# Substitutions in a nanobody modelled against a peptidase M15C domain-containing protein

The target is a peptidase M15C domain-containing protein, possibly just one domain of it: MRLSRKQMIFSANIADLIHFANSVGVGLTFGEAYRTMYQQKQYLATGKSRTLNSNHLKRLAVDFNFFIKGKLTYNKKVLQSIGDYWESLHPKNKWGGNWRFRDTPHFEMKE

The starting nanobody, numbered sequentially rather than by an antibody scheme: QVQLQESGGGLVQPGGSLRLSCAASGTSLNRYTTGWYRQAPGKERELVASIRSDGRTAYAESVEGRFTISRDNVKNTLYLQMNSLKPEDTAMYYCRDIFTGSWGQGTQVTVSS

Here is the predicted structure of the unmutated complex.
């Protein structure tokens, strides 16, 4: 499958996720989407990332900031239903909130 | 209250077919994305197939071309047609209501000679 087709599937799933979050009373704003290799190397060097192989490089990841009643939250338990919904949309969808090194803002589609 | 009842599992030989059903009450299976999950012994539960409210489907790479998810909105029932079954498909199969997070009790599929 071509990368652009994966990116189109990813975009459609992001739209569905945004709609779902709003429907359950969870507000969101965009964080980082595309990341250059230069930025990724800086993230690795400063400990913000553990790899040079990020799906942000491929436009297959996006970060969100989540708000409940106007208050920002990173809490995994509170956001679990959003993460579960994301992972239900496609078998390659992964939510960073389920990772050992937890990253609850992060939503991606694996290559 | 949401109730999900899986059925249709069993013992089959490699290459065989099964059709799983998930009858739902207390929720509408066409409101949000729903799907079939499986869990093999010693492994994590994984999404096998999903169907969106608009009818678009997605499949795990390991089952694509062999499994077909479908939904009957009148009967409020989700199906998984499983063809060309392999020993690696042996698992407990579950449906889930993603809106409430409720699971069914599961139905066992065993593929062995």
């Amino acid at each position: 499958m071509r990368l652009s087709r994966k990116q189109m599937i990813f975009s459609a799933n992001i739209a569905d996720l945004i709609h779902f979050a709003n429907s359950v009373g969870v507000g969101l704003t965009f964080g980082e989407a595309y990341r250059t290799m230069y930025q990724q190397k800086q993230y690795l060097a400063t400990g913000k990332s553990r790899t040079l192989n990020s799906n942000h490089l491929k436009r297959l990841a996006v970060d969100f900031n989540f708000f409940i009643k106007g208050k920002l939250t990173y809490n995994k338990k509170v956001l679990q239903s959003i993460g579960d919904y994301w992972e239900s949309l496609h078998p390659k969808n992964k939510w960073g909130g389920n990772w050992r090194f937890r990253d609850t803002p992060h939503f991606e589609m694996k290559e | 209250q949401v109730q999900l009842q899986e059925s249709g599992g069993g013992l089959v030989q490699p290459g065989g077919s099964l059709r799983l059903s998930c009858a739902a009450s207390g929720t509408s299976l066409n409101r949000y994305t729903t799907g079939w999950y499986r869990q093999a012994p010693g492994k994590e539960r994984e999404l096998v197939a999903s169907i969106r409210s608009d009818g678009r489907t997605a499949y795990a790479e390991s089952v694509e071309g062999r499994f077909t998810i479908s939904r009957d909105n009148v009967k409020n029932t989700l199906y998984l047609q499983m063809n060309s079954l392999k020993p690696e498909d042996t698992a407990m199969y579950y449906c889930r209501d993603i809106f409430t997070g409720s699971w069914g009790q599961g139905t066992q599929v065993t593929v062995s000679s």

All structures and outcomes here are computed, not measured, and real binding may differ.

## I98Y+F99I

The starting nanobody is the first working design. In its CDR3 loop, I98 rests against the target's D84, Y85 and S88, while F99 only grazes the target's V24. The I98Y+F99I variant is scored against the working design, and its predicted binding is worse.

The variant cannot be placed reliably on the target, so its contacts are unknown. Tyrosine may be too bulky for the space isoleucine fills, though F99I could also be responsible. Neither substitution is kept.

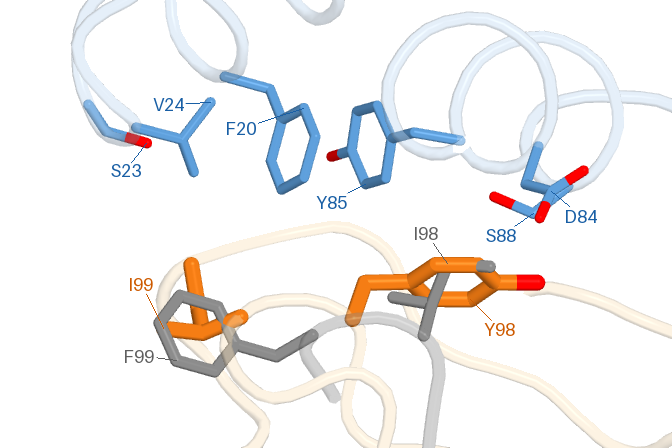
I98Y+F99I beside target F20, S23, V24, D84, Y85 and S88, with old side chains in gray, new ones in orange and target residues in blue. Here and below, any dashes link polar atoms that lie close in one sampled model; a bond that most other predictions lack is treated as absent in the text.

## Y32D+T33I

In CDR1, Y32 lies against the target's F20 and Y85 and hydrogen-bonds to its S23, while T33 touches target Y85, S88 and L89. Built from the working design, Y32D+T33I is predicted to be neither a stronger nor a weaker binder.

I33 keeps the threonine's partners, but D32 only brushes the two aromatic rings, and the binder's R52 loses a hydrogen bond to target N13. A more hydrophobic residue at 33 may offset these losses. The working design stays unchanged.

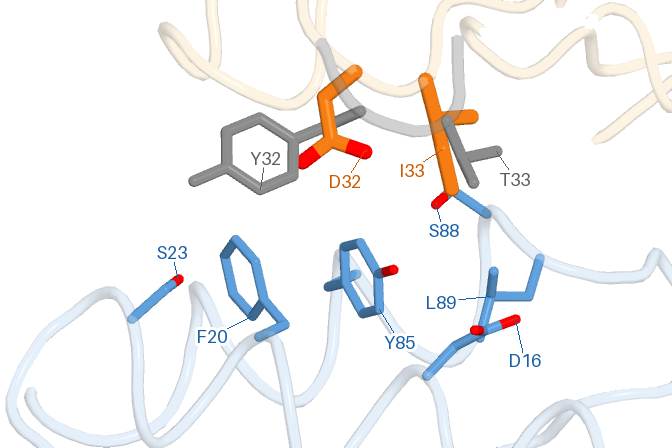
Y32D+T33I with target D16, F20, S23, Y85, S88 and L89.

## S50Y+R96Q

S50, in CDR2, hydrogen-bonds to the backbone of target S88, and R96, in CDR3, forms a salt bridge with target D84. When S50Y+R96Q is set against the working design, its modelled binding is far inferior.

No dependable binding geometry emerges. Neutral glutamine cannot make the salt bridge, and tyrosine may crowd a site where serine approaches the target's main chain. Both are dropped.

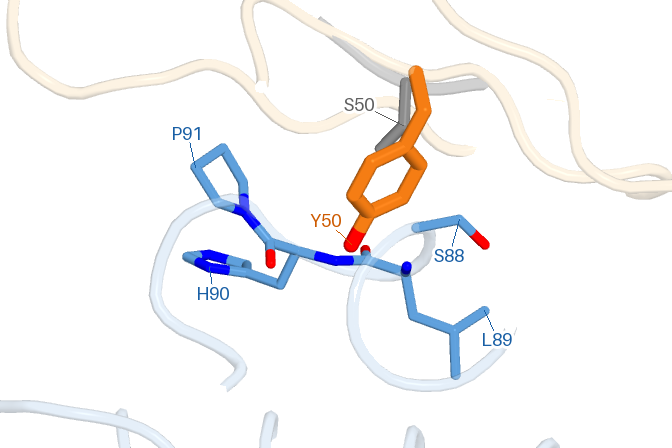
S50Y, with the variant overlaid on the earlier design's pose, near target S88, L89, H90 and P91.

## S50N+R96Q

The same two binder residues change, with asparagine now replacing the serine that bonds to the target's S88 backbone, and glutamine again replacing the partner of target D84. Scored against the working design, S50N+R96Q is judged far worse in predicted binding.

Its placement is again uncertain, and it is discarded. A much smaller replacement at 50 brings no rescue, which casts suspicion on the shared R96Q. Position 50 might, however, tolerate neither replacement.

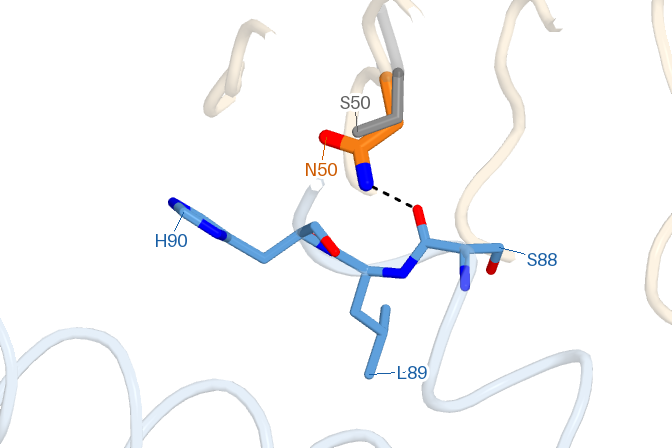
S50N beside target S88, L89 and H90.

## Y32R+S50D

This pair puts charges in place of the binder's Y32, which contacts target F20, S23 and Y85, and its S50, which bonds to the target's S88 backbone. Made from the working design, Y32R+S50D is expected to be a much weaker binder.

The model finds no trustworthy arrangement for the complex. Aspartate normally cannot donate a hydrogen bond and is costly to bury, while arginine may suit the aromatic patch poorly. R96 is intact here, so its loss is not the only route to a large drop. Neither change is retained.

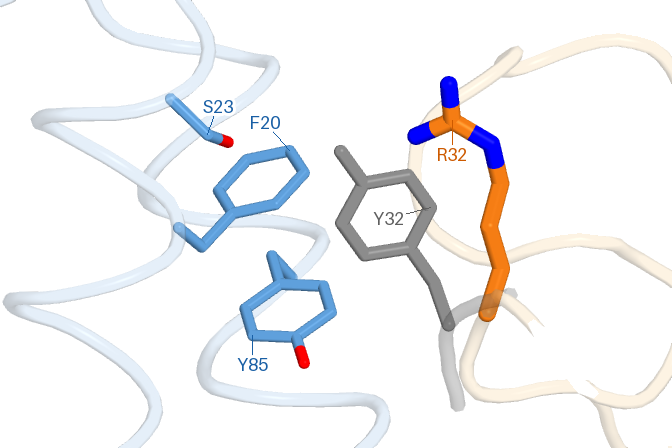
Y32R, with the variant superimposed on the earlier design's pose, near target F20, S23 and Y85.

## T33V+R52N

The binder's T33 sits against target Y85, S88 and L89. R52, in CDR2, hydrogen-bonds to target N13 and forms a salt bridge with target D16. Set against the working design, T33V+R52N shows superior predicted binding and takes its place.

V33 keeps the same neighbours, trading a hydroxyl for a methyl that probably suits the tyrosine and leucine. N52 hydrogen-bonds to D16, and the binder's R56 takes over the salt bridge, so the target's charge still has a partner. Binder E61 also meets target K92, although S50 loses its bond to the S88 backbone. Neither substitution can be credited separately.

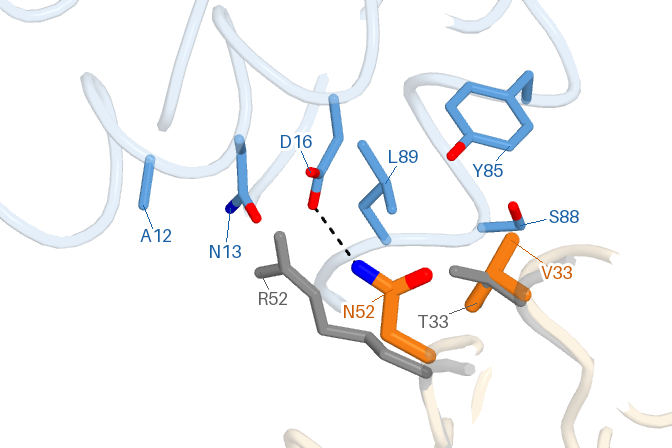
T33V+R52N with target A12, N13, D16, Y85, S88 and L89.

## Y32H+N52W

The binder's Y32 spans target F20, S23 and Y85, and its N52 hydrogen-bonds to target D16. The Y32H+N52W variant is scored against the working design, and its computed binding is far worse.

It has no reliable position on the target and is set aside. Histidine offers a smaller, more polar ring than tyrosine. Tryptophan is broad and rigid, unlike the flexible arginine originally at 52, and may obstruct the approach to D16.

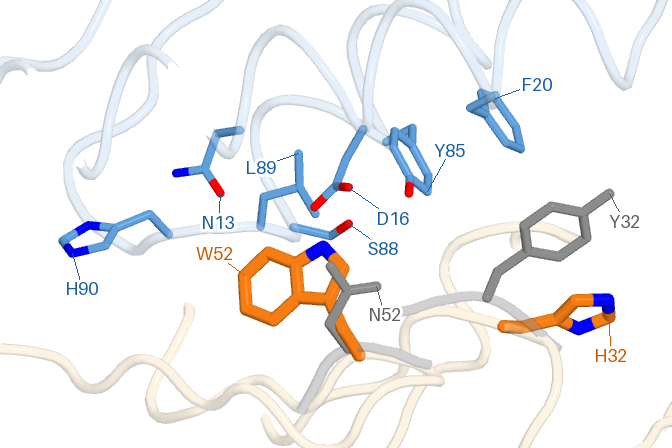
Y32H+N52W, laid over the earlier design's pose, with target N13, D16, F20, Y85, S88, L89 and H90.

## N52F+A58M

Both sites are in CDR2, where N52 bonds to target D16 and A58 rests on target H90. Built from the working design, N52F+A58M is predicted to be by far the weaker binder.

The model cannot settle how it binds, and it is not kept. Both side chains grow, so crowding is plausible. This second ring at 52 hints at a poor fit for aromatics there, though methionine could share the blame.

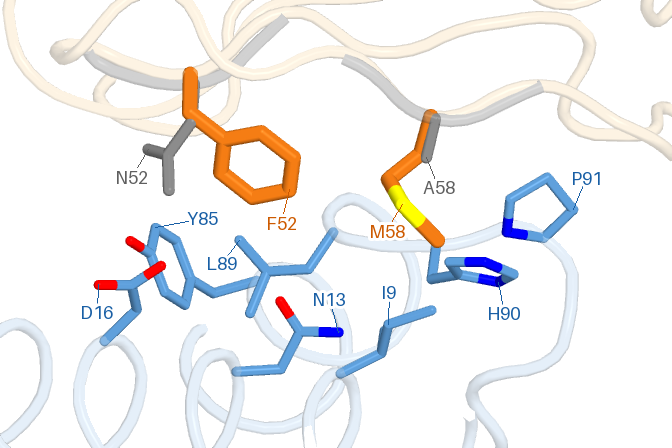
N52F+A58M, overlaid on the earlier design's pose, with target I9, N13, D16, Y85, L89, H90 and P91.

## T34S+S53A

Neither T34 in CDR1 nor S53 in CDR2 makes a consistent contact with the target. When T34S+S53A is set against the working design, its modelled binding is superior, and both substitutions are carried forward.

The new residues make no consistent contact either. Elsewhere, binder R56 gains contact with target A12, while binder D54 comes close to target D16, an unfavorable pairing of like charges. The contacts do not clearly explain the gain, which may reflect a shift in loop shape.

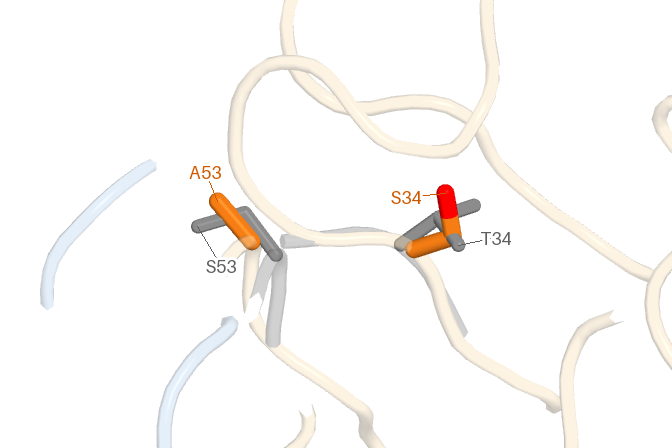
T34S+S53A, with no target residue near enough to be drawn.

## N52A+F99L

The binder's N52 hydrogen-bonds to target D16, while its F99 now has no regular partner on the target. Scored against the working design, N52A+F99L is judged better in predicted binding and becomes the new working design.

A52 only skims D16, but L99 settles against target F20. The backbone of binder V33 gains a hydrogen bond to target Y85, and binder D54 is no longer close to D16, although I98 loses touch with target S88. Added hydrophobic contact and less repulsion probably outweigh the lost asparagine bond, with R56 still serving D16.

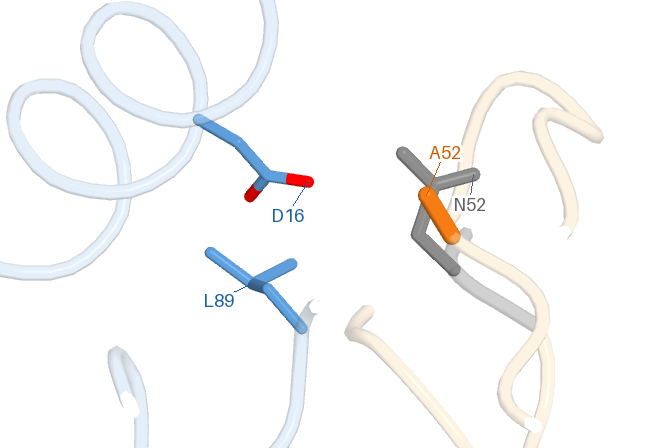
N52A beside target D16 and L89.

## Y32N+L99V

The binder's Y32 and L99 both touch target F20, and Y32 also reaches target S23 and Y85. Derived from the working design, Y32N+L99V is expected to be a much weaker binder.

Neither new residue holds a contact. Binder V33 loses its backbone bond to Y85, although I98 regains target S88. The earlier Y32D variant held its own with a short residue at 32, so the likely problem is withdrawing both side chains from F20 at once. Y32 and L99 stay.

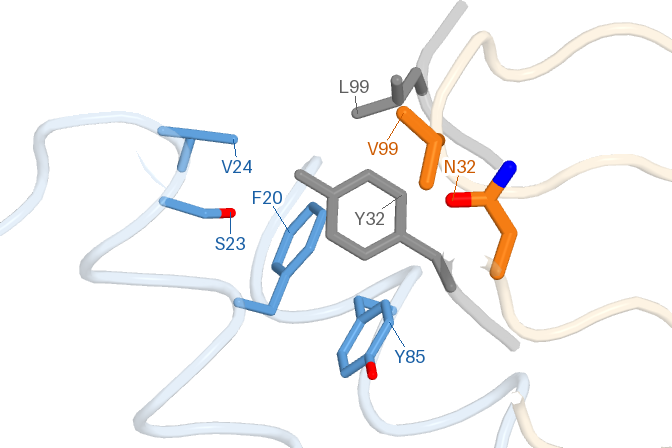
Y32N+L99V with target F20, S23, V24 and Y85.

## R56V+I98Q

R56, in CDR2, touches target A12, hydrogen-bonds to target N13 and forms the salt bridge with target D16. The binder's I98 lies against target Y85. Set against the working design, R56V+I98Q shows far inferior predicted binding.

No credible placement is found, and the pair is rejected. Valine has neither the reach nor the charge of arginine, and glutamine puts a polar group where a hydrocarbon met an aromatic ring. Either could be costly.

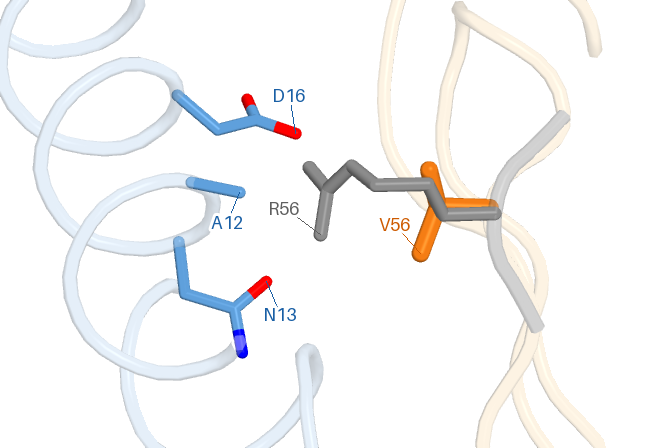
R56V, with the variant superimposed on the earlier design's pose, near target A12, N13 and D16.

## R56H+Y59F

The binder's R56 engages target A12, N13 and D16, whereas Y59, also in CDR2, just brushes target P91. The R56H+Y59F variant is scored against the working design, and its modelled binding is worse.

H56 keeps a hydrogen bond to N13 but loses the other two partners, and F59 brushes P91 as before. The missing salt bridge is the likeliest cause, since histidine is shorter than arginine and mostly uncharged at neutral pH. The working design stands.

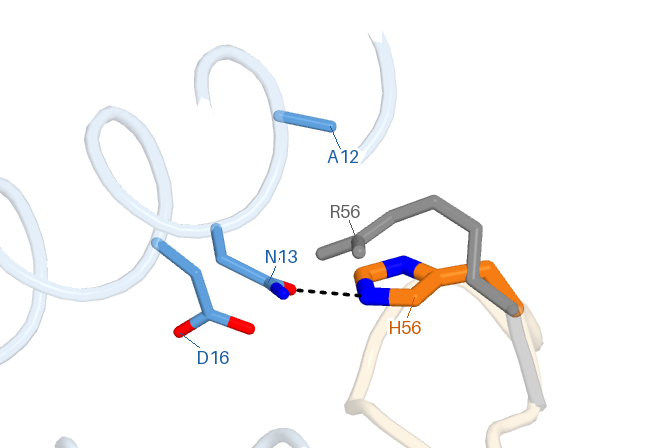
R56H beside target A12, N13 and D16.

## R56L+Y59V

Aliphatic residues now replace binder R56, the partner of target A12, N13 and D16, and binder Y59, at the edge of target P91. Built from the working design, R56L+Y59V is predicted to be much the weaker binder.

Its position on the target is unresolved, and it is dropped. Leucine cannot keep even the hydrogen bond that histidine makes, which may explain the larger fall. Losing the ring at 59 could also disturb the nanobody itself.

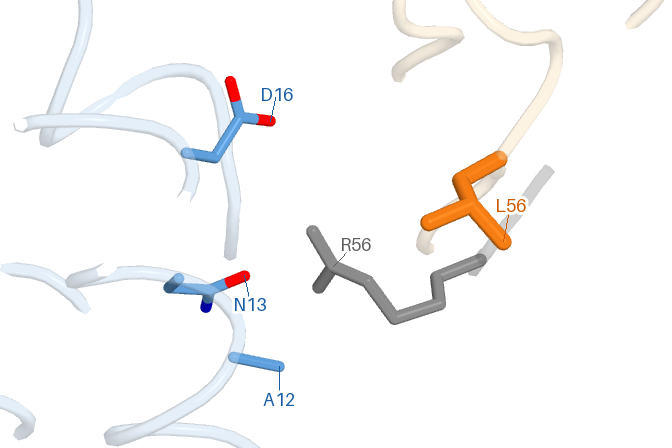
R56L beside target A12, N13 and D16.

## Y32W+R56P

The binder's Y32 covers target F20, S23 and Y85, while its R56 reaches target A12, N13 and D16. When Y32W+R56P is set against the working design, its computed binding is far inferior.

The model offers no convincing complex, and neither substitution is adopted. Proline removes the charge and constrains the loop backbone. Because every other variant lacking R56 also declines, this result says little about tryptophan at 32.

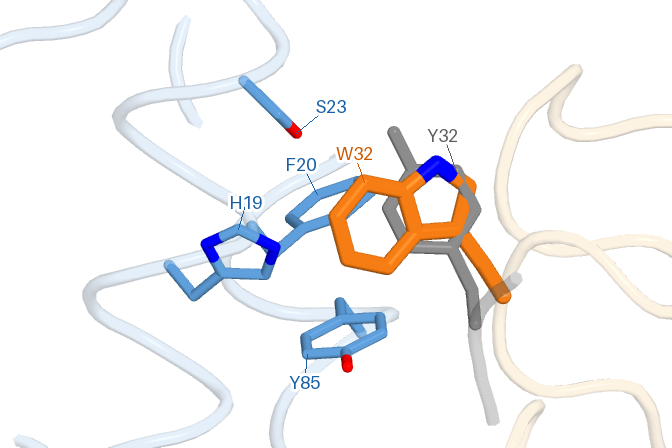
Y32W with target H19, F20, S23 and Y85.

## A58G+Y59W

The binder's A58 rests on target H90, and its Y59 lightly touches target P91. Scored against the working design, A58G+Y59W is judged worse in predicted binding.

G58 and W59 each only graze H90 and P91, and binder V33 loses its backbone bond to target Y85. Glycine gives up the methyl that met H90 and may loosen the backbone, while the larger ring gains no firm contact in return. Both are left behind.

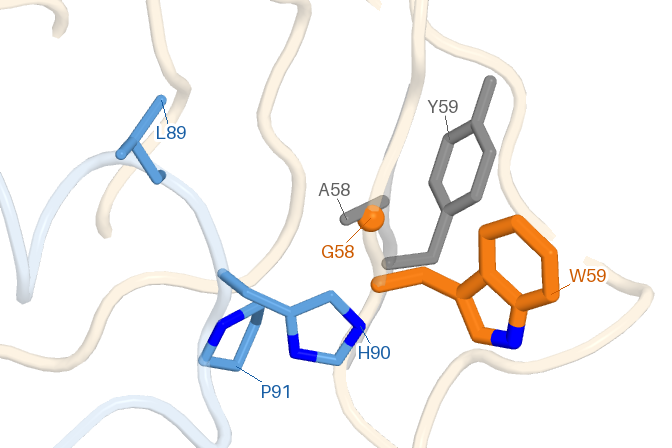
A58G+Y59W with target L89, H90 and P91.

## A52K+A58Y

The binder's A52 skims target D16, and its A58 sits against target H90. Made from the working design, A52K+A58Y is expected to be a far weaker binder.

K52 hydrogen-bonds to target N13 and forms a salt bridge with D16, while Y58 touches target I9 and H90. However, binder R56 loses A12 and N13, and V33 loses its backbone bond to Y85. The larger side chains seem to displace established interactions, so attractive new contacts need not add up to a gain. Neither is kept.

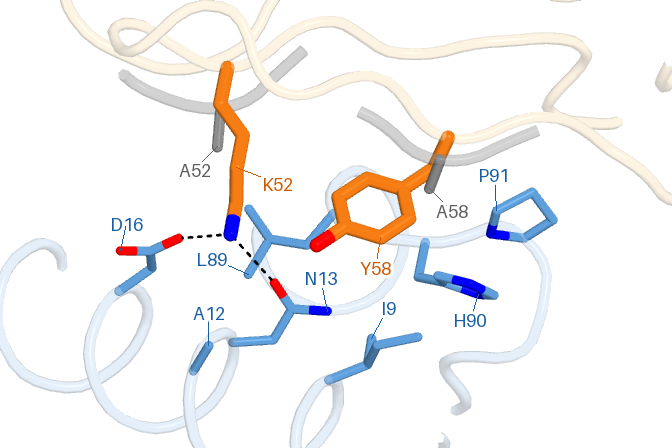
A52K+A58Y with target I9, A12, N13, D16, L89, H90 and P91.

## The final design and what the target favors

The best design overall carries T33V+T34S+N52A+S53A+F99L, with N52A following the earlier R52N: QVQLQESGGGLVQPGGSLRLSCAASGTSLNRYVSGWYRQAPGKERELVASIAADGRTAYAESVEGRFTISRDNVKNTLYLQMNSLKPEDTAMYYCRDILTGSWGQGTQVTVSS

It is predicted to bind far better than the starting nanobody, with moderate confidence in the modelled interface.

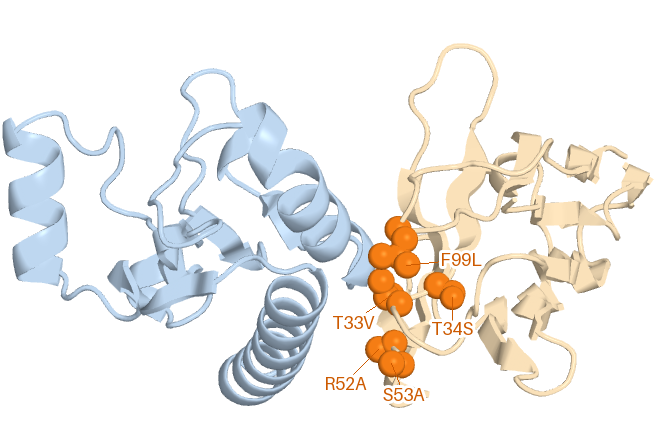
The whole final complex, with the target in pale blue, the binder in pale orange and side chains that differ from the start as orange spheres.

Every variant changes two residues, so preferences at single positions remain inferences. The predictions favor hydrophobic cover for the target's helical patch of F20, Y85 and L89. The binder supplies it with tyrosine at 32, which also bonds to target S23, and aliphatic residues at 33, 98 and 99. Valine, isoleucine and leucine, respectively, fill those places, and the backbone at 33 bonds to Y85.

The predictions also favor a long, positive side chain for each of two target aspartates. The evidence is strongest for binder R56, which pairs with D16 and also reaches A12 and N13. Binder R96 pairs with D84, though it is only ever changed together with S50.

Small binder residues appear to suit the spaces between: alanine at 52, alanine at 58 against target H90, and serine at 50, now bonded to the backbone of target L89. The framework completes the interface, with L47 against target S88, H90 and P91, A60 against P91, and E61 forming a salt bridge with K92.

The modelled results argue against removing either arginine, placing rings at 52 or polar and bulky residues at 98, and replacing the small side chains at 50 and 58. They also discourage shortening 32 and 99 together, which leaves the target's F20 uncovered.